The target is a DUF6483 family protein from Eubacteriales, possibly a single domain of it, and the binder is a 118-residue nanobody. Both are numbered sequentially along the chain, without an antibody numbering scheme.

Target sequence: MGLFYKQKQDKFLDFESLSGDDMIYIVLKKLVAEGKFNEGENFLFEEAKKNITPRVFNIGTWFYETLNEKEDEELLKANFTREEIEDGLKDFKKIFKAMNK

Starting nanobody: EVQLQASGGGLVQPGGSLRLSCAASGIKSRFNFMSWYRQAPGKQREVVATINNFGFTLYQDSVEGRFTISRDMAKNTVYLQMNSLKPEDTAVYFCNAVLFKDGEVDYWGQGTQVTVSS

The two are predicted to dock like this:
Amino acid sequence: MGLFYKQKQDKFLDFESLSGDDMIYIVLKKLVAEGKFNEGENFLFEEAKKNITPRVFNIGTWFYETLNEKEDEELLKANFTREEIEDGLKDFKKIFKAMNK
Amino acid sequence: EVQLQASGGGLVQPGGSLRLSCAASGIKSRFNFMSWYRQAPGKQREVVATINNFGFTLYQDSVEGRFTISRDMAKNTVYLQMNSLKPEDTAVYFCNAVLFKDGEVDYWGQGTQVTVSS
Repeated sequence: MGLFYKQKQDKFLDFESLSGDDMIYIVLKKLVAEGKFNEGENFLFEEAKKNITPRVFNIGTWFYETLNEKEDEELLKANFTREEIEDGLKDFKKIFKAMNK
Repeated sequence: EVQLQASGGGLVQPGGSLRLSCAASGIKSRFNFMSWYRQAPGKQREVVATINNFGFTLYQDSVEGRFTISRDMAKNTVYLQMNSLKPEDTAVYFCNAVLFKDGEVDYWGQGTQVTVSS
């Protein structure tokens, strides 16, 4: 009885059992589309502290490069700046220095 | 059909060098990132290096300074230059490529054997 409730989901996995990394990209893409750049950055850092993986690294660099392609006016509407893109990416990469260890 | 073809493995003495290649065919899109993994007998597969469309790289600590990941965007190809090889680098090396889309898609190549032995 209890063993069946603890078994891994079937081969047609629901969205919440796929991968935490998959959910990170989907959430960040939505936040960026909504102009919620600070919320996206906060979410990214919280998830990176939990999952130091190549996928999370590449999602985070995608996030900052996507913001870097935006016009200054769009960044300013979201209370974000080019300086924060540079500083945020620098700080983000520091989290992944531990992966080298 | 999308295929990743890894090549360049072989037998080499300690301190030697090899260059691995992984070419993608059957797809027009550029992958968001590509990675090399390796697996020694009886061990779990582990990441070796990753590179993305922006040129950012990340390496496993044990290979940093000795291995260099690079890619040719026009050929949809990733490379791993392996220098100063050690016996502990002996493994089957696999390439991986990822597209970011709804339901993210991973592609895996067949492995290429690297053996570092006297």

The starting design sits on a mostly helical surface. Its CDR2 lies along the target helix running from P54 to E65 and reaches L89, F96 and M99, while F33 of CDR1 rests on the target's R55 and N58. CDR3 places F100 against the target's Y25, I59 and W62, and its acidic residues form salt bridges with K29 and R55. Framework residues V47 and D61 touch the target's P54, M99 and N100.

All structures and outcomes here come from computation, and none has been measured. Mutations always refer to the nanobody, and each design is compared with the baseline, the best design up to that point.

The first design combines F54→S and F56→Y in CDR2, and it underperforms in silico. In the baseline, F54 lies against the target's W62 and E65, and F56 against F57, T61, E65 and L89. Serine gives up a ring and tyrosine adds a hydroxyl, but the variant cannot be placed reliably enough to tell which matters.

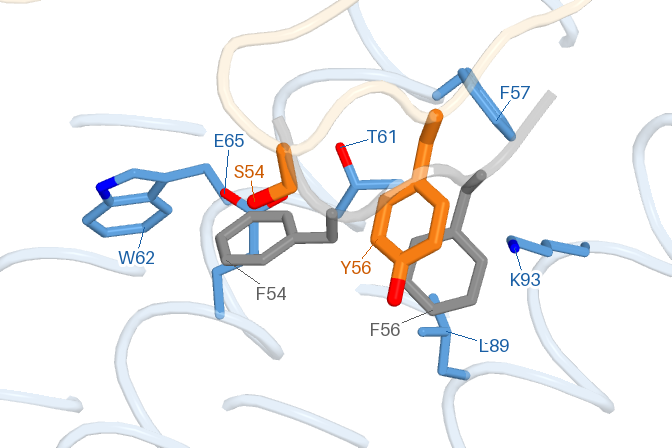
F54→S and F56→Y near the target's F57, T61, W62 and E65, with old side chains in gray, new ones in orange and target residues in blue. Throughout, dashed lines are the polar contacts of just the one model drawn; some don't hold up in repeat predictions, and the text doesn't count them.

Pairing N52→G with L58→A is predicted to weaken binding greatly. N52 hydrogen-bonds to the target's N58 and T61, and L58 fills a hydrophobic patch formed by F57, F96 and M99. The model finds no dependable binding mode, plausibly because a polar anchor and a nonpolar one are stripped together.

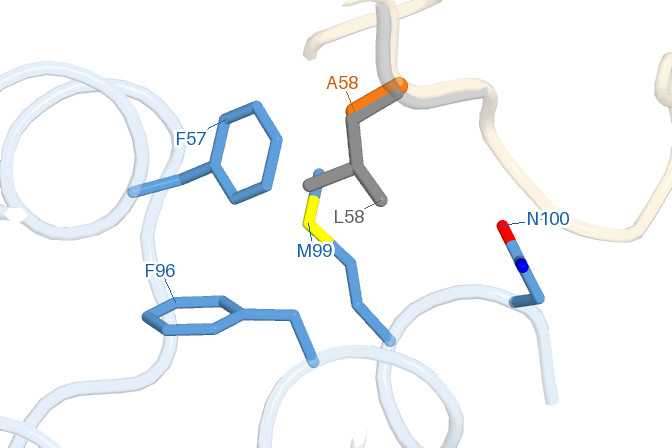
L58→A, overlaid on the baseline pose, beside the target's F57, F96 and M99.

With T50→Y and D106→E, the nanobody is expected to be a much weaker binder. T50 sits against the target's P54 and hydrogen-bonds to N58, while D106 pairs with R55. Glutamate keeps the charge, so crowding by tyrosine is the likelier problem, though the variant's placement is uncertain.

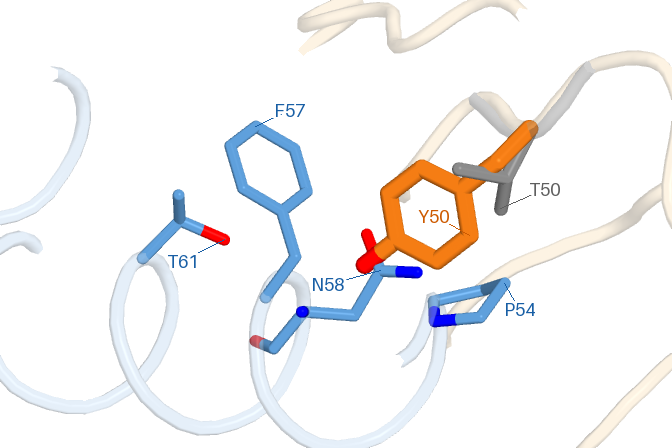
T50→Y, overlaid on the baseline pose, with the target's P54, F57 and N58.

A design carrying F33→Y, N52→D and V98→G underperforms in silico. The mutations alter the ring on the target's R55 and N58, put a charge on a partner of N58 and T61, and remove a side chain that grazes R55. No trustworthy complex emerges to separate these effects.

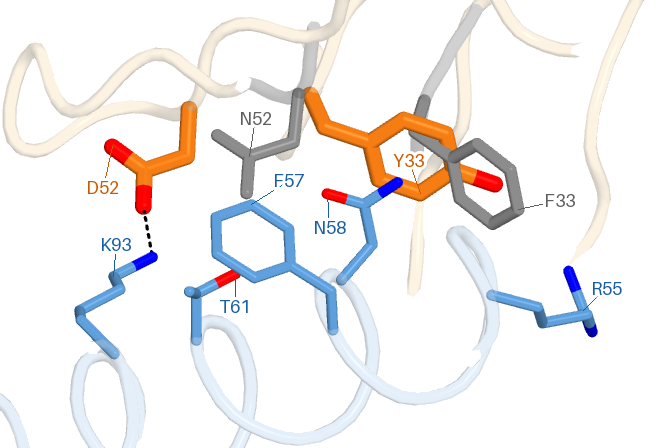
N52→D and F33→Y near the target's R55, N58 and T61.

T57→A, F100→L and D106→T together are predicted to weaken binding sharply. T57 only brushes the target's F57, so the more probable costs are losing the ring against Y25, I59 and W62 and the charge facing R55. The new contacts cannot be read with confidence.

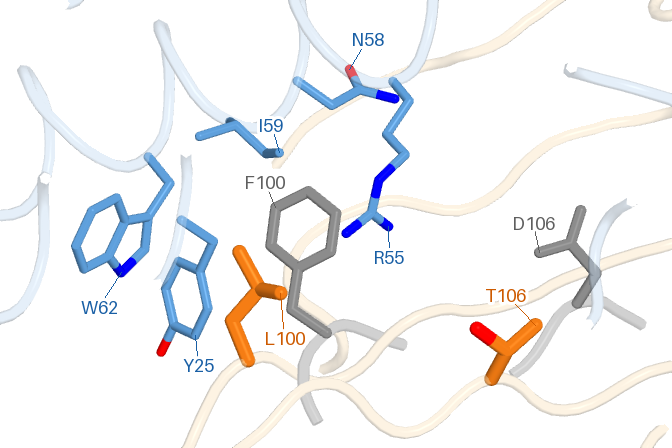
F100→L and D106→T with the target's Y25, R55, I59 and W62.

The combination of F100→Y and D106→N is expected to give a weaker binder. Both are conservative in shape, yet the docking becomes uncertain. Asparagine cannot form the salt bridge to the target's R55, and a hydroxyl may fit poorly among Y25, I59 and W62.

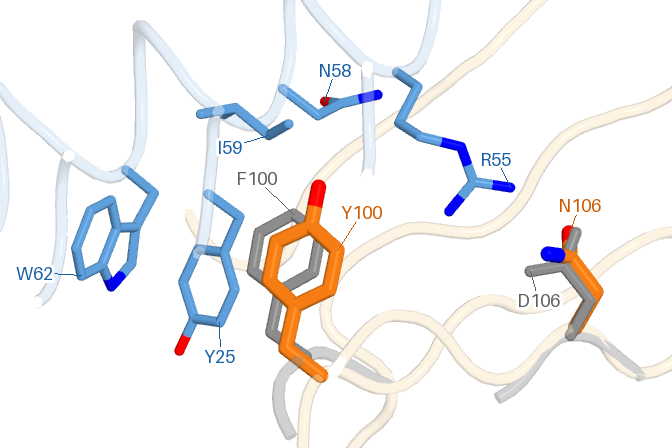
F100→Y and D106→N, overlaid on the baseline pose, near the target's Y25, R55 and W62.

Introducing F33→L, L58→W and V98→R yields a design that underperforms badly in silico. It has no settled orientation, and each mutation is suspect. Leucine removes the ring beside the target's N58, tryptophan may overfill the patch at F57, F96 and M99, and arginine brings positive charge toward R55.

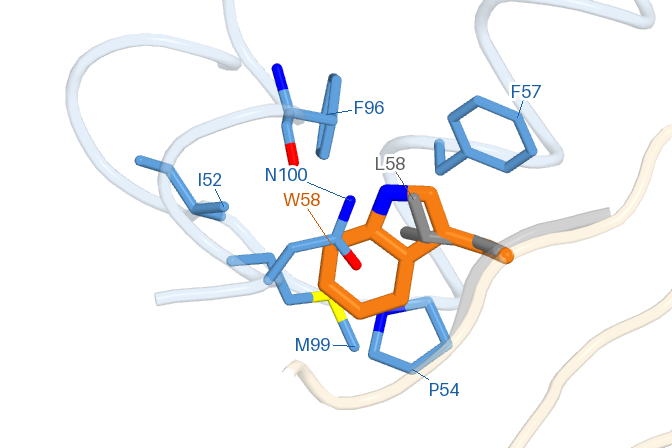
L58→W, overlaid on the baseline pose, against the target's F57, F96 and M99.

For F54→R, T57→M and V98→W, the prediction is much weaker binding. Arginine could in principle pair with the target's E65, but no reliable structure supports this. It replaces the ring on W62 and E65, while the other mutations add bulk where contact was marginal.

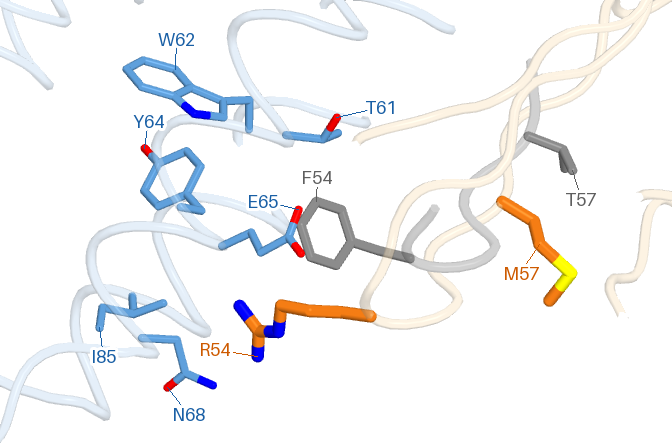
F54→R and T57→M near the target's T61, W62, Y64 and E65.

T50→H with F100→Q is expected to make a far weaker binder. Histidine is larger than the threonine beside the target's P54 and N58, and glutamine is a polar substitute for the ring on Y25, I59 and W62. Either could explain why the complex is no longer well defined.

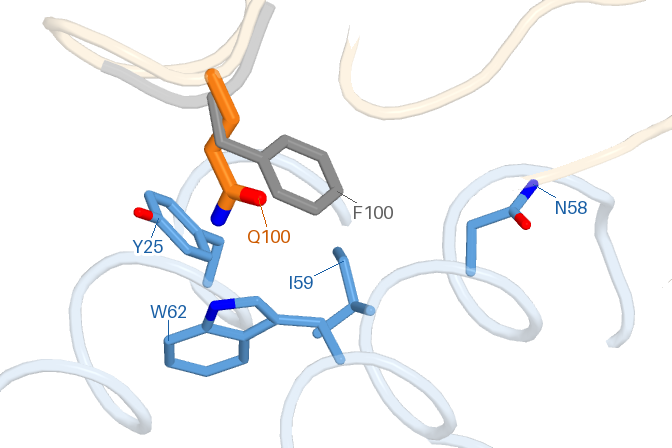
F100→Q, overlaid on the baseline pose, with the target's Y25, I59 and W62.

The design with F33→H and F54→R underperforms by a wide margin in silico. Phenylalanines that cover the target's R55 and N58, and its W62 and E65, both become more polar. Lost nonpolar packing is a reasonable guess, although the model cannot position this variant convincingly.

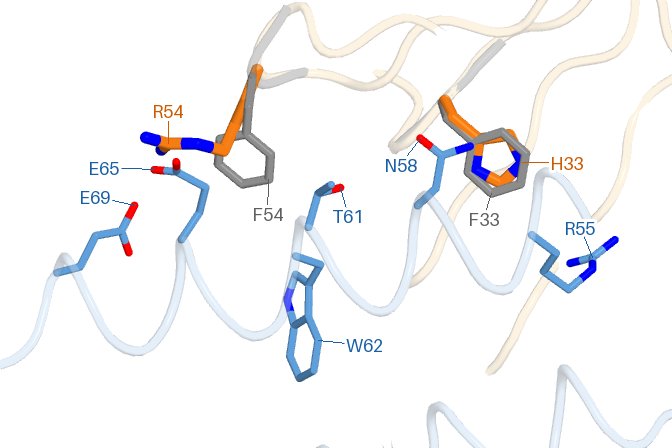
F54→R and F33→H, overlaid on the baseline pose, near the target's R55, N58, W62 and E65.

Combining F33→Y with T57→I is predicted to strengthen binding greatly. Y33 stays on the target's N58 but no longer packs against R55, and I57 skims F57 just as threonine did. The salt bridge from D102 to the target's K29 also disappears, so the contacts do not explain the gain. Isoleucine may stabilize the CDR2 strand, but neither mutation is tested alone. Both enter the baseline.

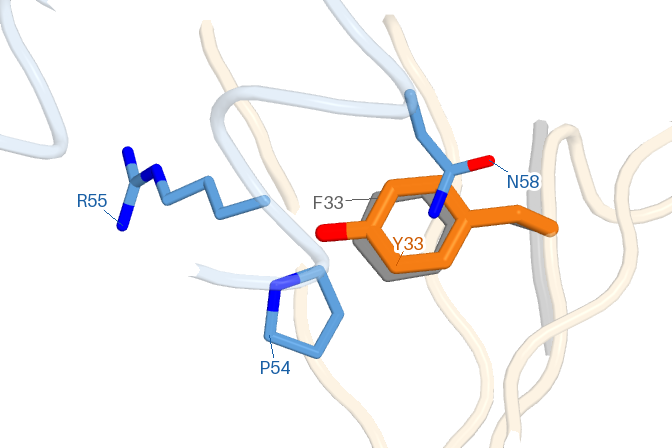
F33→Y beside the target's P54, R55 and N58.

Adding G103→T and E104→I in CDR3 gives a design that outperforms the baseline in silico. T103 makes only slight contact with the target's Y25. I104 gives up the salt bridge to R55, keeps the packing on Y25, R55 and I59, and extends it to D22. A nonpolar side chain may suit this spot, since the glutamate sat near the acidic D22 in the starting design.

Elsewhere, Y33 gains a hydrogen bond to the target's R55, F100 reaches N58, and the K101 backbone bonds to Y25, while F56 leaves E65. Both mutations are carried forward.

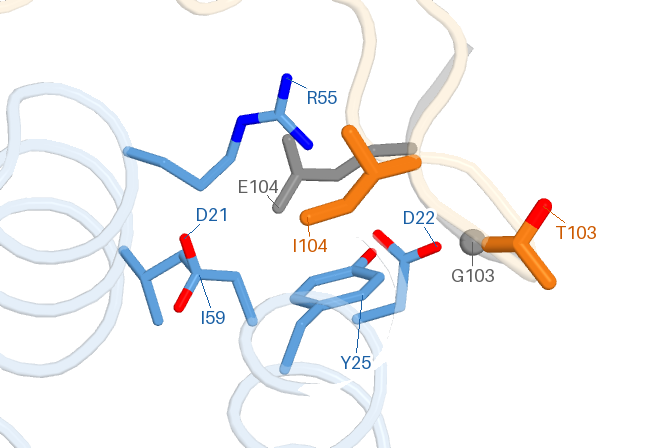
E104→I and G103→T near the target's D22, Y25, R55 and I59, with the earlier binder overlaid on the new pose.

F54→H and L99→I are predicted to weaken binding. H54 keeps contact with the target's E65 but loses W62, and N52 loses its hydrogen bond to N58. Neither residue at position 99 touches the target consistently, which points toward histidine, though an indirect effect on CDR3 is possible.

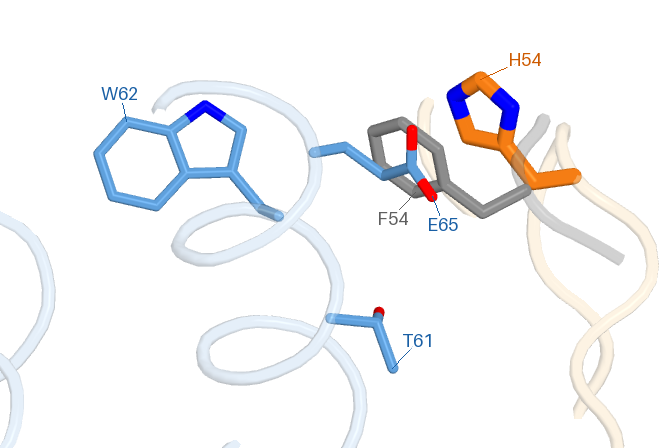
F54→H with the target's T61, W62 and E65.

A nanobody with N52→D, F54→H and F56→N is expected to be a much weaker binder. In the baseline these CDR2 residues engage the target from F57 to E65, along with L89 and K93. Making them all more polar at once may remove too much packing, but the resulting arrangement is too uncertain to say.

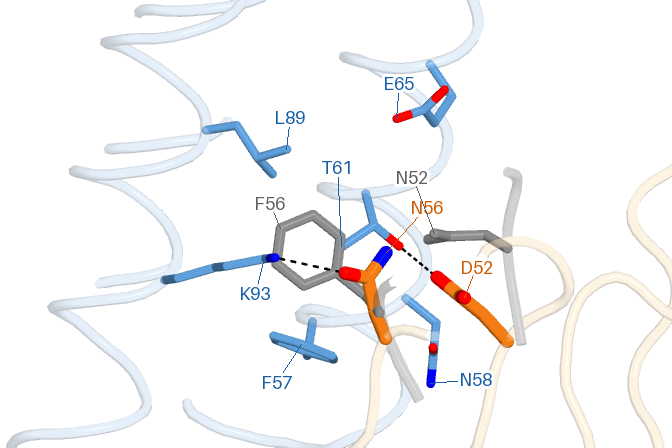
F56→N and N52→D near the target's F57, N58, T61 and K93.

The set F54→E, Y59→W and F100→L underperforms heavily in silico. E54 sits close to the target's E65, where like charges should repel, and loses W62. L100 retains Y25 and W62 and adds a backbone hydrogen bond to Y25, but no longer reaches N58 or I59. W59 finds the target's M99, yet the nanobody shifts and N52 loses its bond to N58.

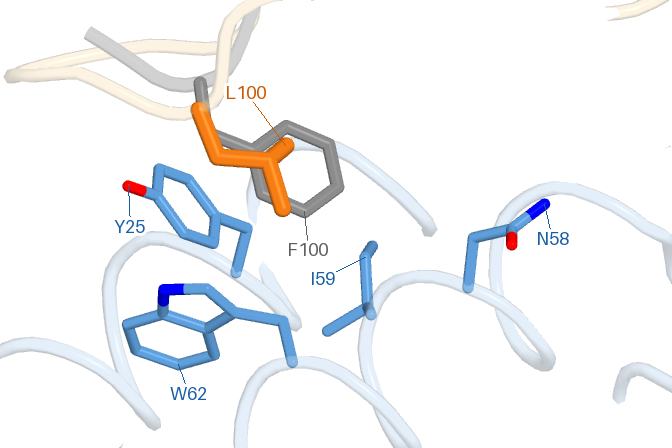
F100→L among the target's Y25, N58, I59 and W62.

With F54→H and K101→G, binding is predicted to weaken. H54 again touches the target's E65 without W62. G101 preserves the hydrogen bonds to Y25 and K29, which use the backbone and need no lysine side chain, so histidine is the more likely liability.

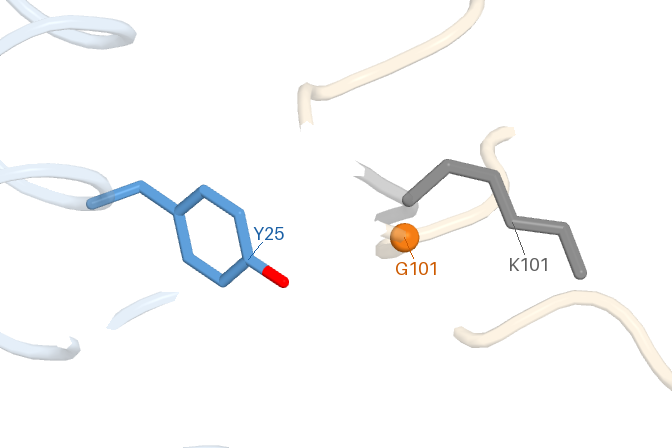
K101→G beside the target's Y25.

Y33→S, I57→Y and I104→Y produce what is expected to be a far weaker binder. S33 hydrogen-bonds to the target's N58 but drops the bond to R55. Y57 still only grazes F57, and Y104 keeps Y25, R55 and I59 while losing D22. These modest contact changes only partly account for so large a fall.

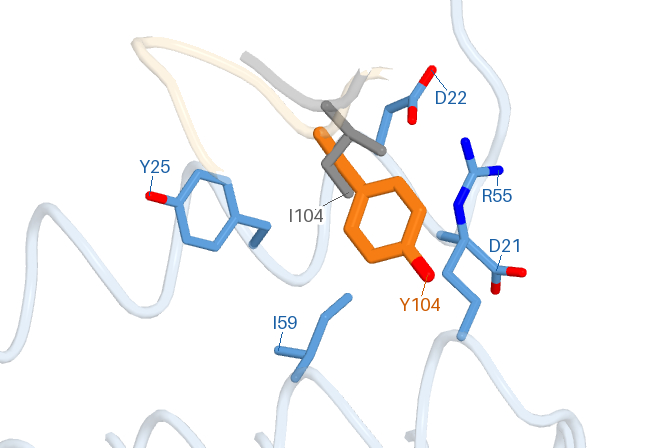
I104→Y with the target's D22, Y25, R55 and I59.

Joining T50→K to Y59→F is predicted to weaken binding severely. Y59 is peripheral, just reaching the target's A98 and N100, whereas T50 lies against P54 and bonds to N58. The variant cannot be docked with confidence. As with tyrosine and histidine, lysine may be too large for position 50.

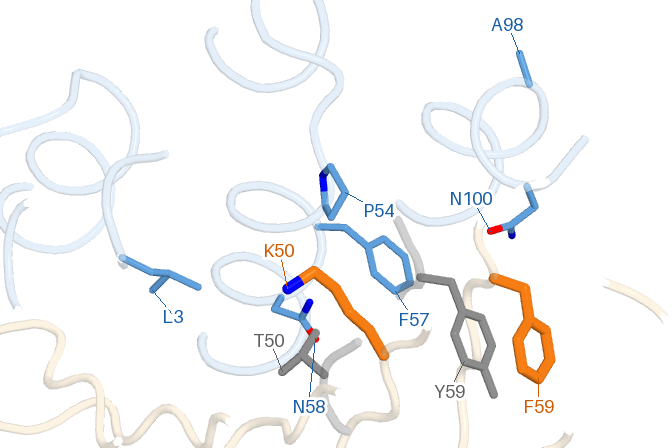
T50→K and Y59→F near the target's P54, N58, A98 and N100.

The design with N52→D, F56→N and K101→G outperforms the baseline in silico. D52 keeps the hydrogen bond to the target's T61 and loses the one to N58. N56 leaves L89, stays against F57, T61 and K93, and gains a hydrogen bond to K93, whose amine suits a polar partner. G101 retains the backbone bonds. T50 moves from the target's P54 to F57, and F54 loses W62.

The same N52→D and F56→N pair fared much worse alongside H54 and K101. That suggests phenylalanine matters at position 54 for more than its W62 contact, although G101 may also contribute. All three mutations are kept.

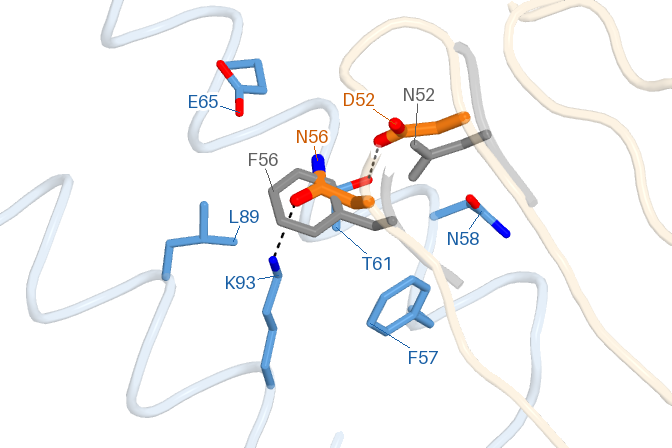
F56→N and N52→D beside the target's F57, N58, T61 and K93.

This is the best design overall. It carries F33→Y, N52→D, F56→N, T57→I, K101→G, G103→T and E104→I, has a confidently modelled interface, and is expected to be a much stronger binder than the starting nanobody.

Final sequence: EVQLQASGGGLVQPGGSLRLSCAASGIKSRFNYMSWYRQAPGKQREVVATIDNFGNILYQDSVEGRFTISRDMAKNTVYLQMNSLKPEDTAVYFCNAVLFGDTIVDYWGQGTQVTVSS

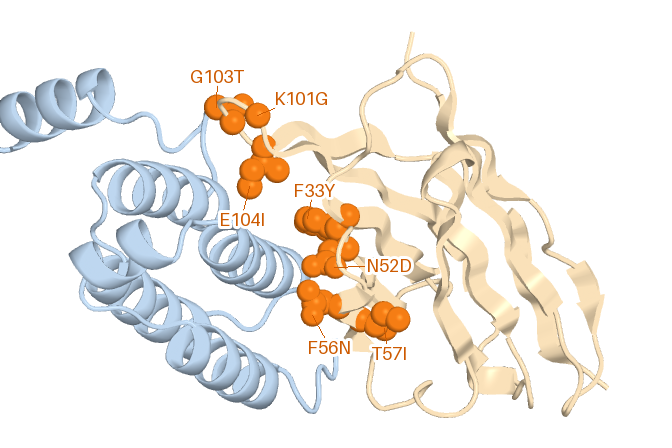
The whole final complex, with the target in pale blue, the nanobody in pale orange and side chains that differ from the start as orange spheres.

Because mutations were always made in groups, the preferences at single positions are inferences. The predictions favor nonpolar packing at the core: the nanobody's F100 against the target's Y25, N58, I59 and W62, L58 in the patch at F57, F96 and M99, and F54 over E65. Around the target's R55, they favor tyrosine at nanobody position 33, isoleucine at 104 and aspartate at 106. Position 50 appears to need a small hydrogen-bonding residue such as threonine facing the target's N58.

Polar residues at 52 and 56 can serve the target's T61 and K93, as seen with F54 and G101 in place. Position 101 works through its backbone, and isoleucine at 57 and threonine at 103 accompany predicted gains despite little contact. The predictions argue against bulk at 50, resizing L58, replacing F54, F100 or D106, and placing an acid directly beside the target's E65.